# Shaping a nanobody against a HicA family toxin

The target is an addiction module toxin of the HicA family.

Target sequence: MGRLAGFSYKEIIKILKSFGFVFHRQAAGRHEIWFNPDTNRYTTIPNHSGDMPEGTLRAILRQAGISPDEFLERS

Starting nanobody: QLQLVESGGGLVQAGGSMRLSCAASGSDDILQSGWHRQAPGKQRELVAAIFRDYLRYDDSVKGRFTISRDNTKNTVYLQMNSLKVEDTAVYYCARTSPEPGGAPTYWGQGTQVTVSS

The two are predicted to dock like this:
């Protein structure tokens, strides 16, 4: 089980909000666009039940400009 | 492709007011909008930015300048009051849109604002 396993959509959003991300709009396929006005970066987050796949969370963080270490420090 | 049309600008006496406008076309998915300015011999600097309820102003313009938007016209405004000679600059509209590979910023052509004493 990897370091980024076991996080739900709600847990991920709570942490991203602490980095300054704000909801922008709904996109296709239950995906949401979240934007950080301080860094001018956005990321795309699927809103579904259950744990977020580890590879998906890794991609969310990469696009958001957040390292796994930074994310885990706030979990 | 996002295209920007700036309007406003020109010559105004110190203490006066002026309103800049920046209308966007080609996309209605705008993240952050803002105004930057560049005085002669200086680097381009942020003046004001708006995203949803997030407003940001350079300290030198707080209380004098107001950024706002009209989403029905896809237009952002900069109301400039109590203008000073040091506000003289070329003002650029900047707007950011989500695209594959990031959130590129699109720039207007710039409009001259000259404040005379």
């Amino acid at each position: 089980m990897g370091r980024l396993a076991g996080f739900s959509y709600k847990e991920i959003i709570k942490i991203l909000k602490s980095f300054g991300f704000v909801f922008h709009r709904q996109a296709a396929g239950r995906h949401e666009i979240w934007f950080n006005p301080d860094t001018n970066r956005y990321t795309t987050i699927p809103n579904h039940s259950g744990d977020m796949p580890e590879g998906t969370l890794r991609a969310i963080l990469r696009q958001a400009g957040i390292s796994p270490d930074e994310f885990l420090e706030r979990s | 492709q996002l295209q920007l049309v700036e309007s406003g600008g020109g010559l105004v006496q110190a203490g006066g007011s002026m309103r800049l406008s920046c209308a966007a076309s080609g996309s209605d998915d705008i993240l952050q909008s803002g105004w930057h300015r560049q005085a002669p011999g200086k680097q381009r600097e942020l003046v004001a930015a708006i995203f949803r309820d997030y407003l940001r102003y350079d300290d030198s313009v707080k209380g004098r300048f107001t950024i706002s938007r009209d989403n029905t016209k896809n237009t952002v405004y900069l109301q400039m009051n109590s203008l000073k000679v040091e506000d003289t600059a070329v003002y650029y509209c900047a707007r950011t849109s989500p695209e594959p590979g990031g959130a590129p910023t699109y720039w207007g052509q710039g409009t001259q604002v000259t404040v005379s004493s």

All structures and binding outcomes described here are computed, and none has been measured.

## CDR1 and CDR3 around target Phe35 and Tyr42

Round 1 changes the nanobody's leucine 31 to isoleucine and glutamine 32 to tryptophan (numbering is sequential along each chain). Set against the starting design, our initial baseline, the variant is predicted to be a far weaker binder. Leu31 lies against target His24, Phe35 and Tyr42, while Gln32 rests on target Phe35 and Pro37 and hydrogen-bonds to Asn40 and the Pro37 backbone. The variant cannot be placed reliably, so either replacement could be responsible.

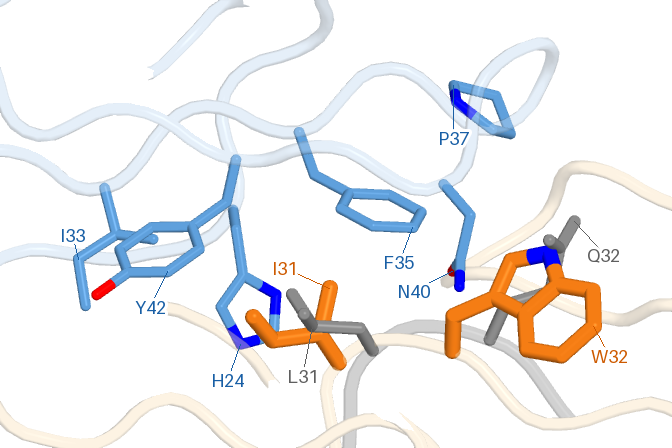
Leucine 31 to isoleucine and glutamine 32 to tryptophan, with old side chains gray, new ones orange, and target residues including His24 and Phe35 blue. These views use one predicted model apiece and draw its polar contacts as dashes; the text follows the consensus of the predictions, so the two can differ.

Round 2 changes proline 98 to leucine in CDR3, and the model estimates that this boosts binding. Proline touches only target Tyr42, whereas leucine also reaches Ile33. Covering more hydrophobic surface there plausibly outweighs the contact that binder Leu31 loses with Tyr42. Leu98 joins the baseline.

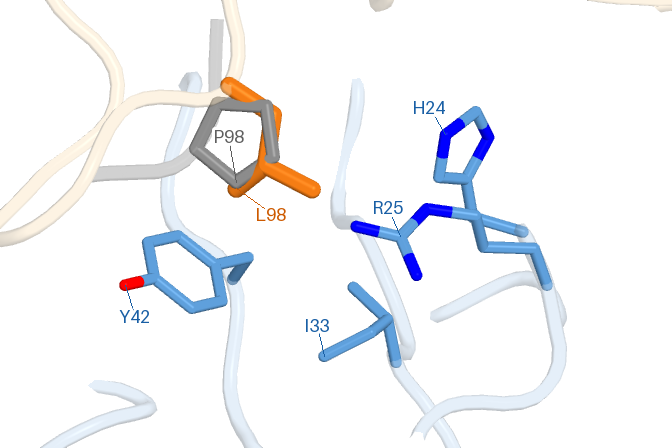
Proline 98 to leucine, with target Ile33 and Tyr42.

Round 3, leucine 31 to histidine, is flagged for a large predicted affinity loss. Leucine sits against the target's His24 and Phe35 rings, and the variant has no dependable pose. A flat, more polar side chain probably suits that patch less well than an aliphatic one.

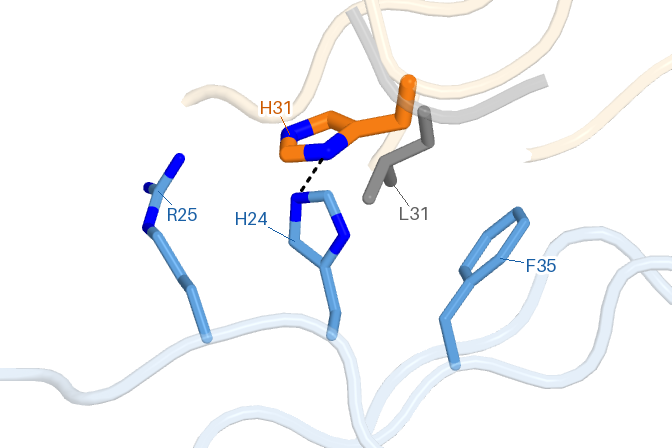
Leucine 31 to histidine, with target His24, Arg25 and Phe35.

Round 4 changes isoleucine 30 to threonine and glutamine 32 to isoleucine, giving a much weaker predicted binder than the baseline. Ile30 only grazes target His24, and isoleucine at 32 cannot make glutamine's side-chain hydrogen bonds. With the new complex uncertain, neither replacement can be singled out.

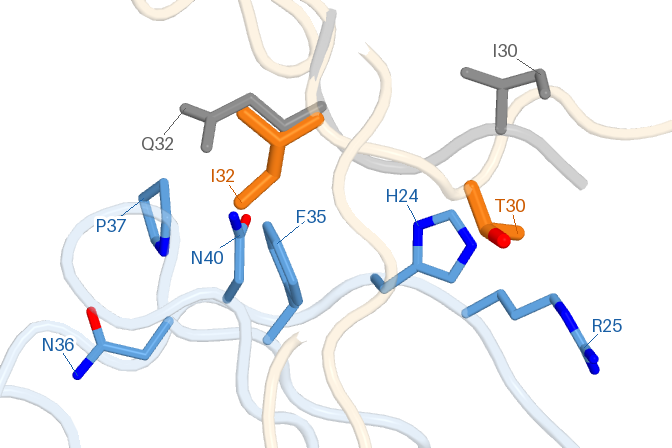
Isoleucine 30 to threonine and glutamine 32 to isoleucine, overlaid on the baseline pose near target His24, Phe35 and Asn40.

## CDR2 and its neighboring loops

Round 5 changes tyrosine 54 to tryptophan in CDR2 and glycine 102 to arginine in CDR3. The model estimates sharply diminished binding. In this baseline Tyr54 has no consistent partner and Gly102 merely brushes target Tyr42, so the contacts do not explain why the variant finds no convincing placement.

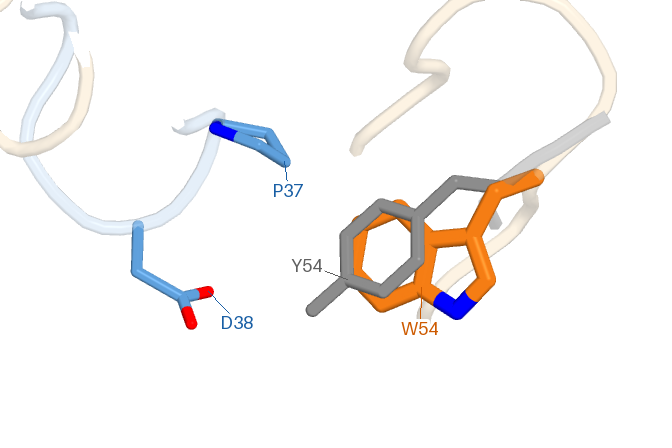
Tyrosine 54 to tryptophan, overlaid on the baseline pose near target Pro37 and Asp38.

Round 6, arginine 52 to lysine with threonine 96 to asparagine, is flagged for a predicted affinity gain. Arg52 skims target Val22, Phe23 and His24, while lysine settles against His24 and hydrogen-bonds to its backbone. In CDR3, Asn96 stays against target Asn40 without threonine's hydrogen bond, and Ala103 loses its contact with target Tyr42. Lysine's flexible chain and amino group may suit that strand's backbone, although the replacements are not tested apart. Both are carried forward.

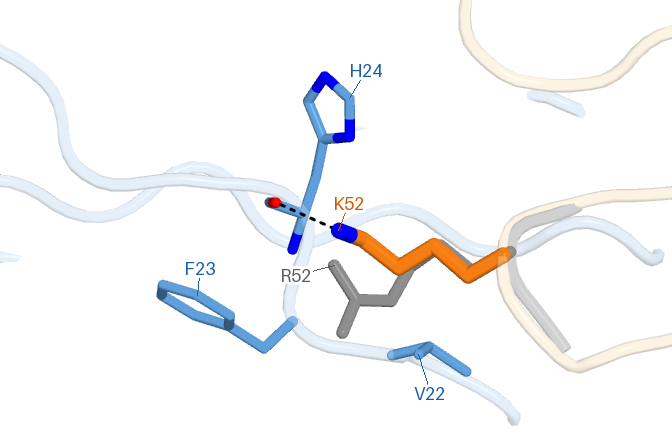
Arginine 52 to lysine, with target Val22, Phe23 and His24.

Round 7 changes leucine 31 to tyrosine and lysine 52 to serine, and the variant is expected to bind far more weakly than the baseline. Its pose is unresolved. Tyrosine may crowd target His24 and Phe35, and serine may be too short to reach the backbone that lysine holds.

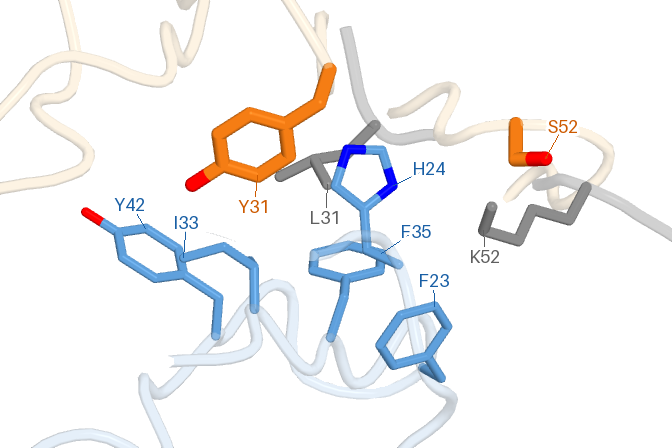
Leucine 31 to tyrosine and lysine 52 to serine, with target Phe23, His24 and Phe35.

## CDR3 beside target Tyr42

Round 8 changes glycine 102 to phenylalanine, which the model estimates diminishes binding. Like glycine, the new residue hardly meets target Tyr42, although binder Gly101 gains a backbone hydrogen bond to it. The contacts do not account for the loss; perhaps the loop needs glycine's conformational freedom.

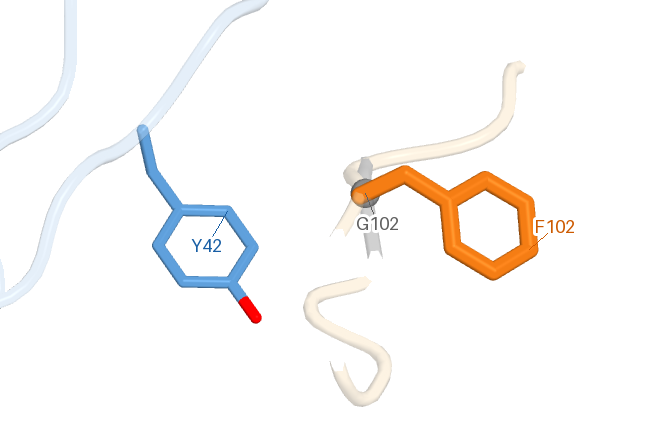
Glycine 102 to phenylalanine, with target Tyr42.

## CDR1 and CDR2 over target His24, Phe35 and Pro37

Round 9, leucine 31 to tyrosine with glutamine 32 to isoleucine, is flagged for a large computed affinity loss. No trustworthy complex emerges. The pair adds bulk beside target His24 and Phe35 and removes the amide that bonds to Pro37 and Asn40, and either could matter.

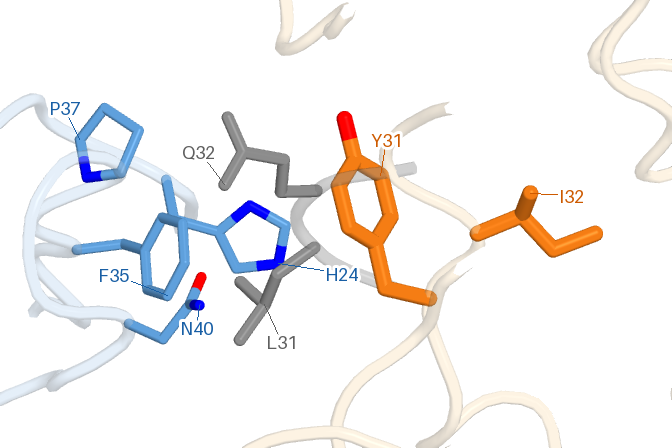
Leucine 31 to tyrosine and glutamine 32 to isoleucine, overlaid on the baseline pose near target His24, Phe35 and Pro37.

Round 10 changes phenylalanine 51 to tyrosine and lysine 52 to asparagine. The variant is predicted to be a roughly equivalent binder, so the baseline stands. Tyr51 keeps phenylalanine's contacts with target Val22, His24, Phe35 and Pro37 and adds a hydrogen bond to His24, while Asn52 gives up lysine's hold on the target. A gain and a loss may be cancelling.

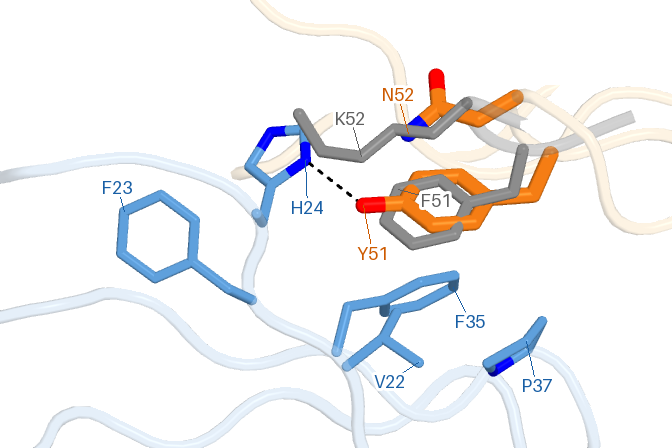
Phenylalanine 51 to tyrosine and lysine 52 to asparagine, with target Val22, His24 and Phe35.

Round 11 changes leucine 31 to isoleucine alone, and the model estimates reduced binding. Both isomers touch target His24 and Phe35, so the partners do not explain it. Isoleucine branches closer to the backbone, which suggests that shape matters here as well as hydrophobicity.

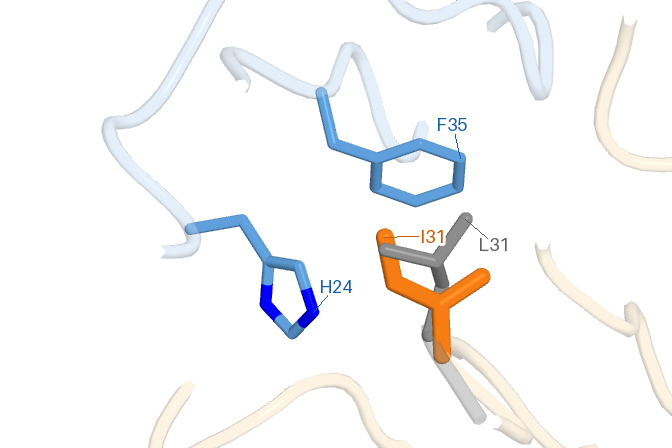
Leucine 31 to isoleucine, with target His24 and Phe35.

Round 12, glutamine 32 to leucine with phenylalanine 51 to tyrosine, is flagged for a predicted affinity gain. Leu32 retains only the contact with target Phe35, surrendering glutamine's hydrogen bonds. Tyr51 still covers target Val22, Phe35 and Pro37 and trades packing against His24 for a hydrogen bond. Elsewhere, binder Tyr54 comes against target Asp38, the Ala103 backbone bonds to target Asn40, and Lys52 stops leaning on target His24.

Leucine plausibly suits the nonpolar Phe35 ring, and tyrosine's hydroxyl now comes with Lys52 still in place. The credit belongs to the pair, and both enter the baseline.

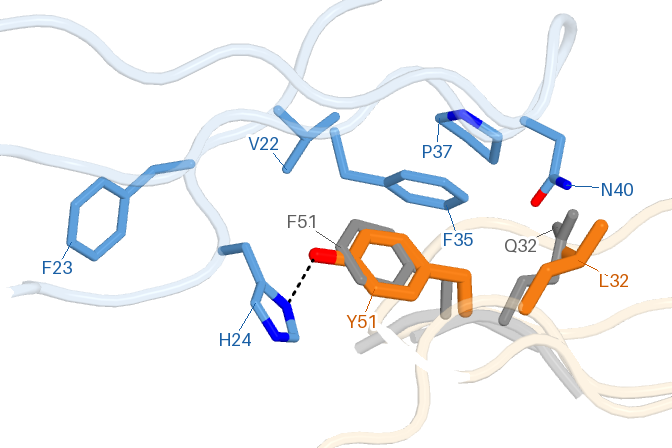
Glutamine 32 to leucine and phenylalanine 51 to tyrosine, with target His24, Phe35 and Pro37.

Round 13 changes leucine 32 to phenylalanine and glycine 101 to phenylalanine, giving a far weaker predicted binder than the new baseline. The model cannot settle on a pose. One ring may be too large for leucine's place on target Phe35, and the other may strain CDR3 where glycine only brushes target Tyr42.

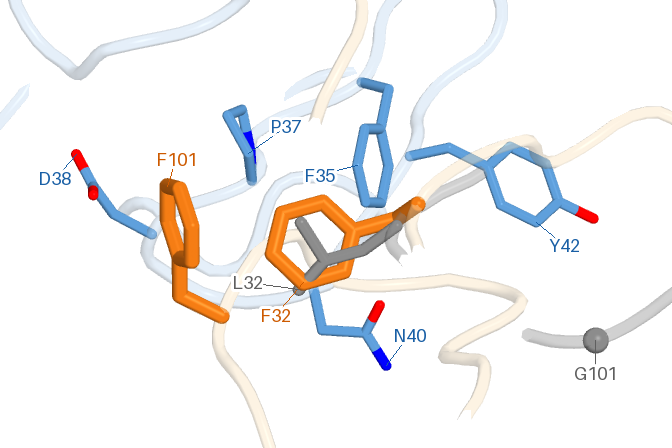
Leucine 32 and glycine 101 each to phenylalanine, overlaid on the baseline pose near target Phe35 and Tyr42.

Round 14 changes leucine 31 to lysine and leucine 32 to methionine, and the model estimates greatly diminished binding. Both leucines touch target Phe35, and Leu31 also meets His24. Partly burying a charge there could be costly, but the variant's placement is uncertain and methionine may contribute.

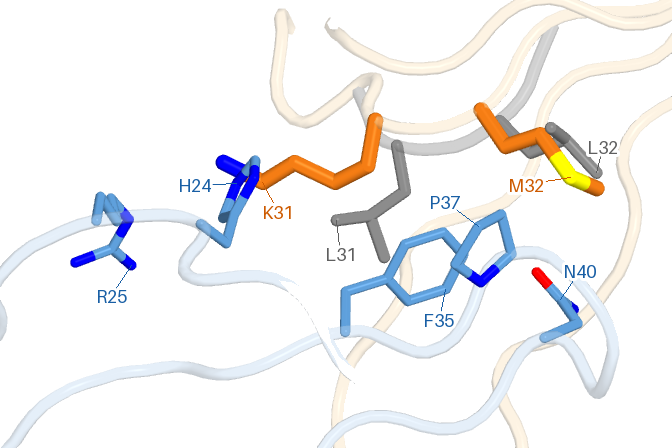
Leucine 31 to lysine and leucine 32 to methionine, overlaid on the baseline pose near target His24 and Phe35.

## The CDR2 tyrosines and CDR3 glycines

Round 15, tyrosine 54 to histidine with glycine 102 to tryptophan, is flagged for a predicted affinity loss. Tyr54 now lies along target Pro37 and Asp38 and hydrogen-bonds to Asp38, whereas the shorter histidine keeps only Pro37. Trp102, like glycine, scarcely reaches target Tyr42.

Binder Tyr51 and Ala103 gain contacts with target His24 and Tyr42, respectively. However, Asn96 leaves target Asn40, and the backbone hydrogen bonds from Glu99 to target Tyr42 and from Ala103 to target Asn40 disappear. The cost may therefore be spread over both loops.

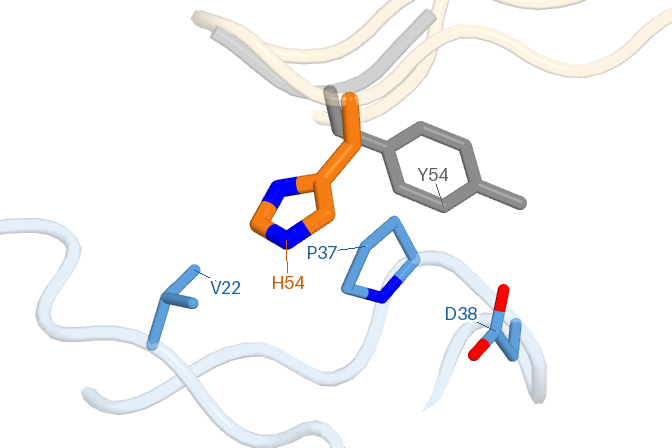
Tyrosine 54 to histidine, with target Val22, Pro37 and Asp38.

Round 16 changes tyrosine 51 to isoleucine and glycine 101 to arginine, and the variant is modelled as a far weaker binder than the baseline. It has no reliable pose. Isoleucine lacks both the ring that spans target Val22, Phe35 and Pro37 and a hydroxyl for His24, while arginine may restrict CDR3 beside target Tyr42.

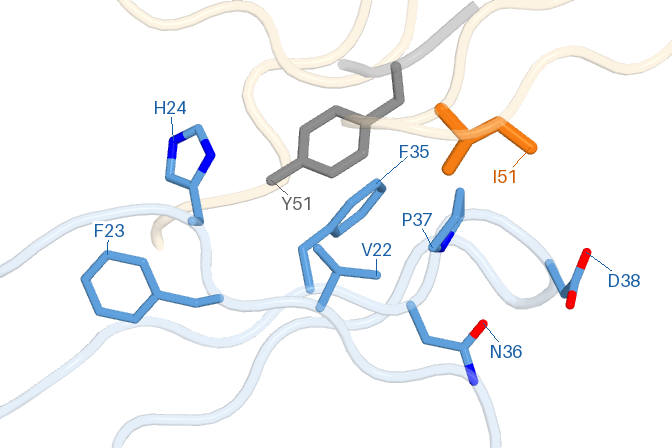
Tyrosine 51 to isoleucine, overlaid on the baseline pose near target Val22, His24, Phe35 and Pro37.

## The whole interface

The best design is the one from round 12, predicted to bind far better than the start and modelled with a confident interface. It carries Leu32, Tyr51, Lys52, Asn96 and Leu98.

Final nanobody: QLQLVESGGGLVQAGGSMRLSCAASGSDDILLSGWHRQAPGKQRELVAAIYKDYLRYDDSVKGRFTISRDNTKNTVYLQMNSLKVEDTAVYYCARNSLEPGGAPTYWGQGTQVTVSS

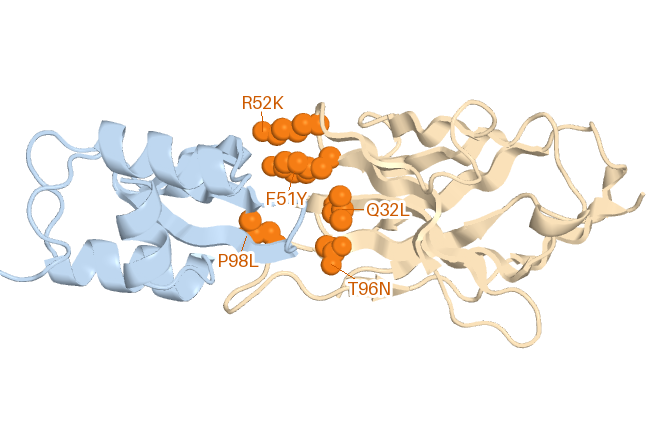
The final complex, with the target pale blue, the nanobody pale orange, and side chains that differ from the start as orange spheres.

The predictions favor closely fitted hydrophobic side chains on the target's strands. That means leucines at binder positions 31 and 32 over target Phe35, a tyrosine at 51 covering Val22, Phe35 and Pro37 while bonding to His24, and a leucine at 98 across Ile33 and Tyr42. Of the retained replacements, only Leu98 has its predicted benefit shown in isolation.

Around these, the favored design has polar anchors. Lys52 bonds to the backbone of target Phe23 and His24, and Tyr54 to target Asp38. Asp29, which is never varied, bonds to target His24 and forms a salt bridge with Arg25. In CDR3, Asn96 rests on target Asn40, and the loop's backbone bonds to Asn40 and Tyr42.

The predictions disfavor replacing Leu31, even with its isomer. They also disfavor every variant with an aromatic residue at 32, no ring at 51, or a bulky residue in place of Gly101 or Gly102, although among these only phenylalanine at 102 is tested alone.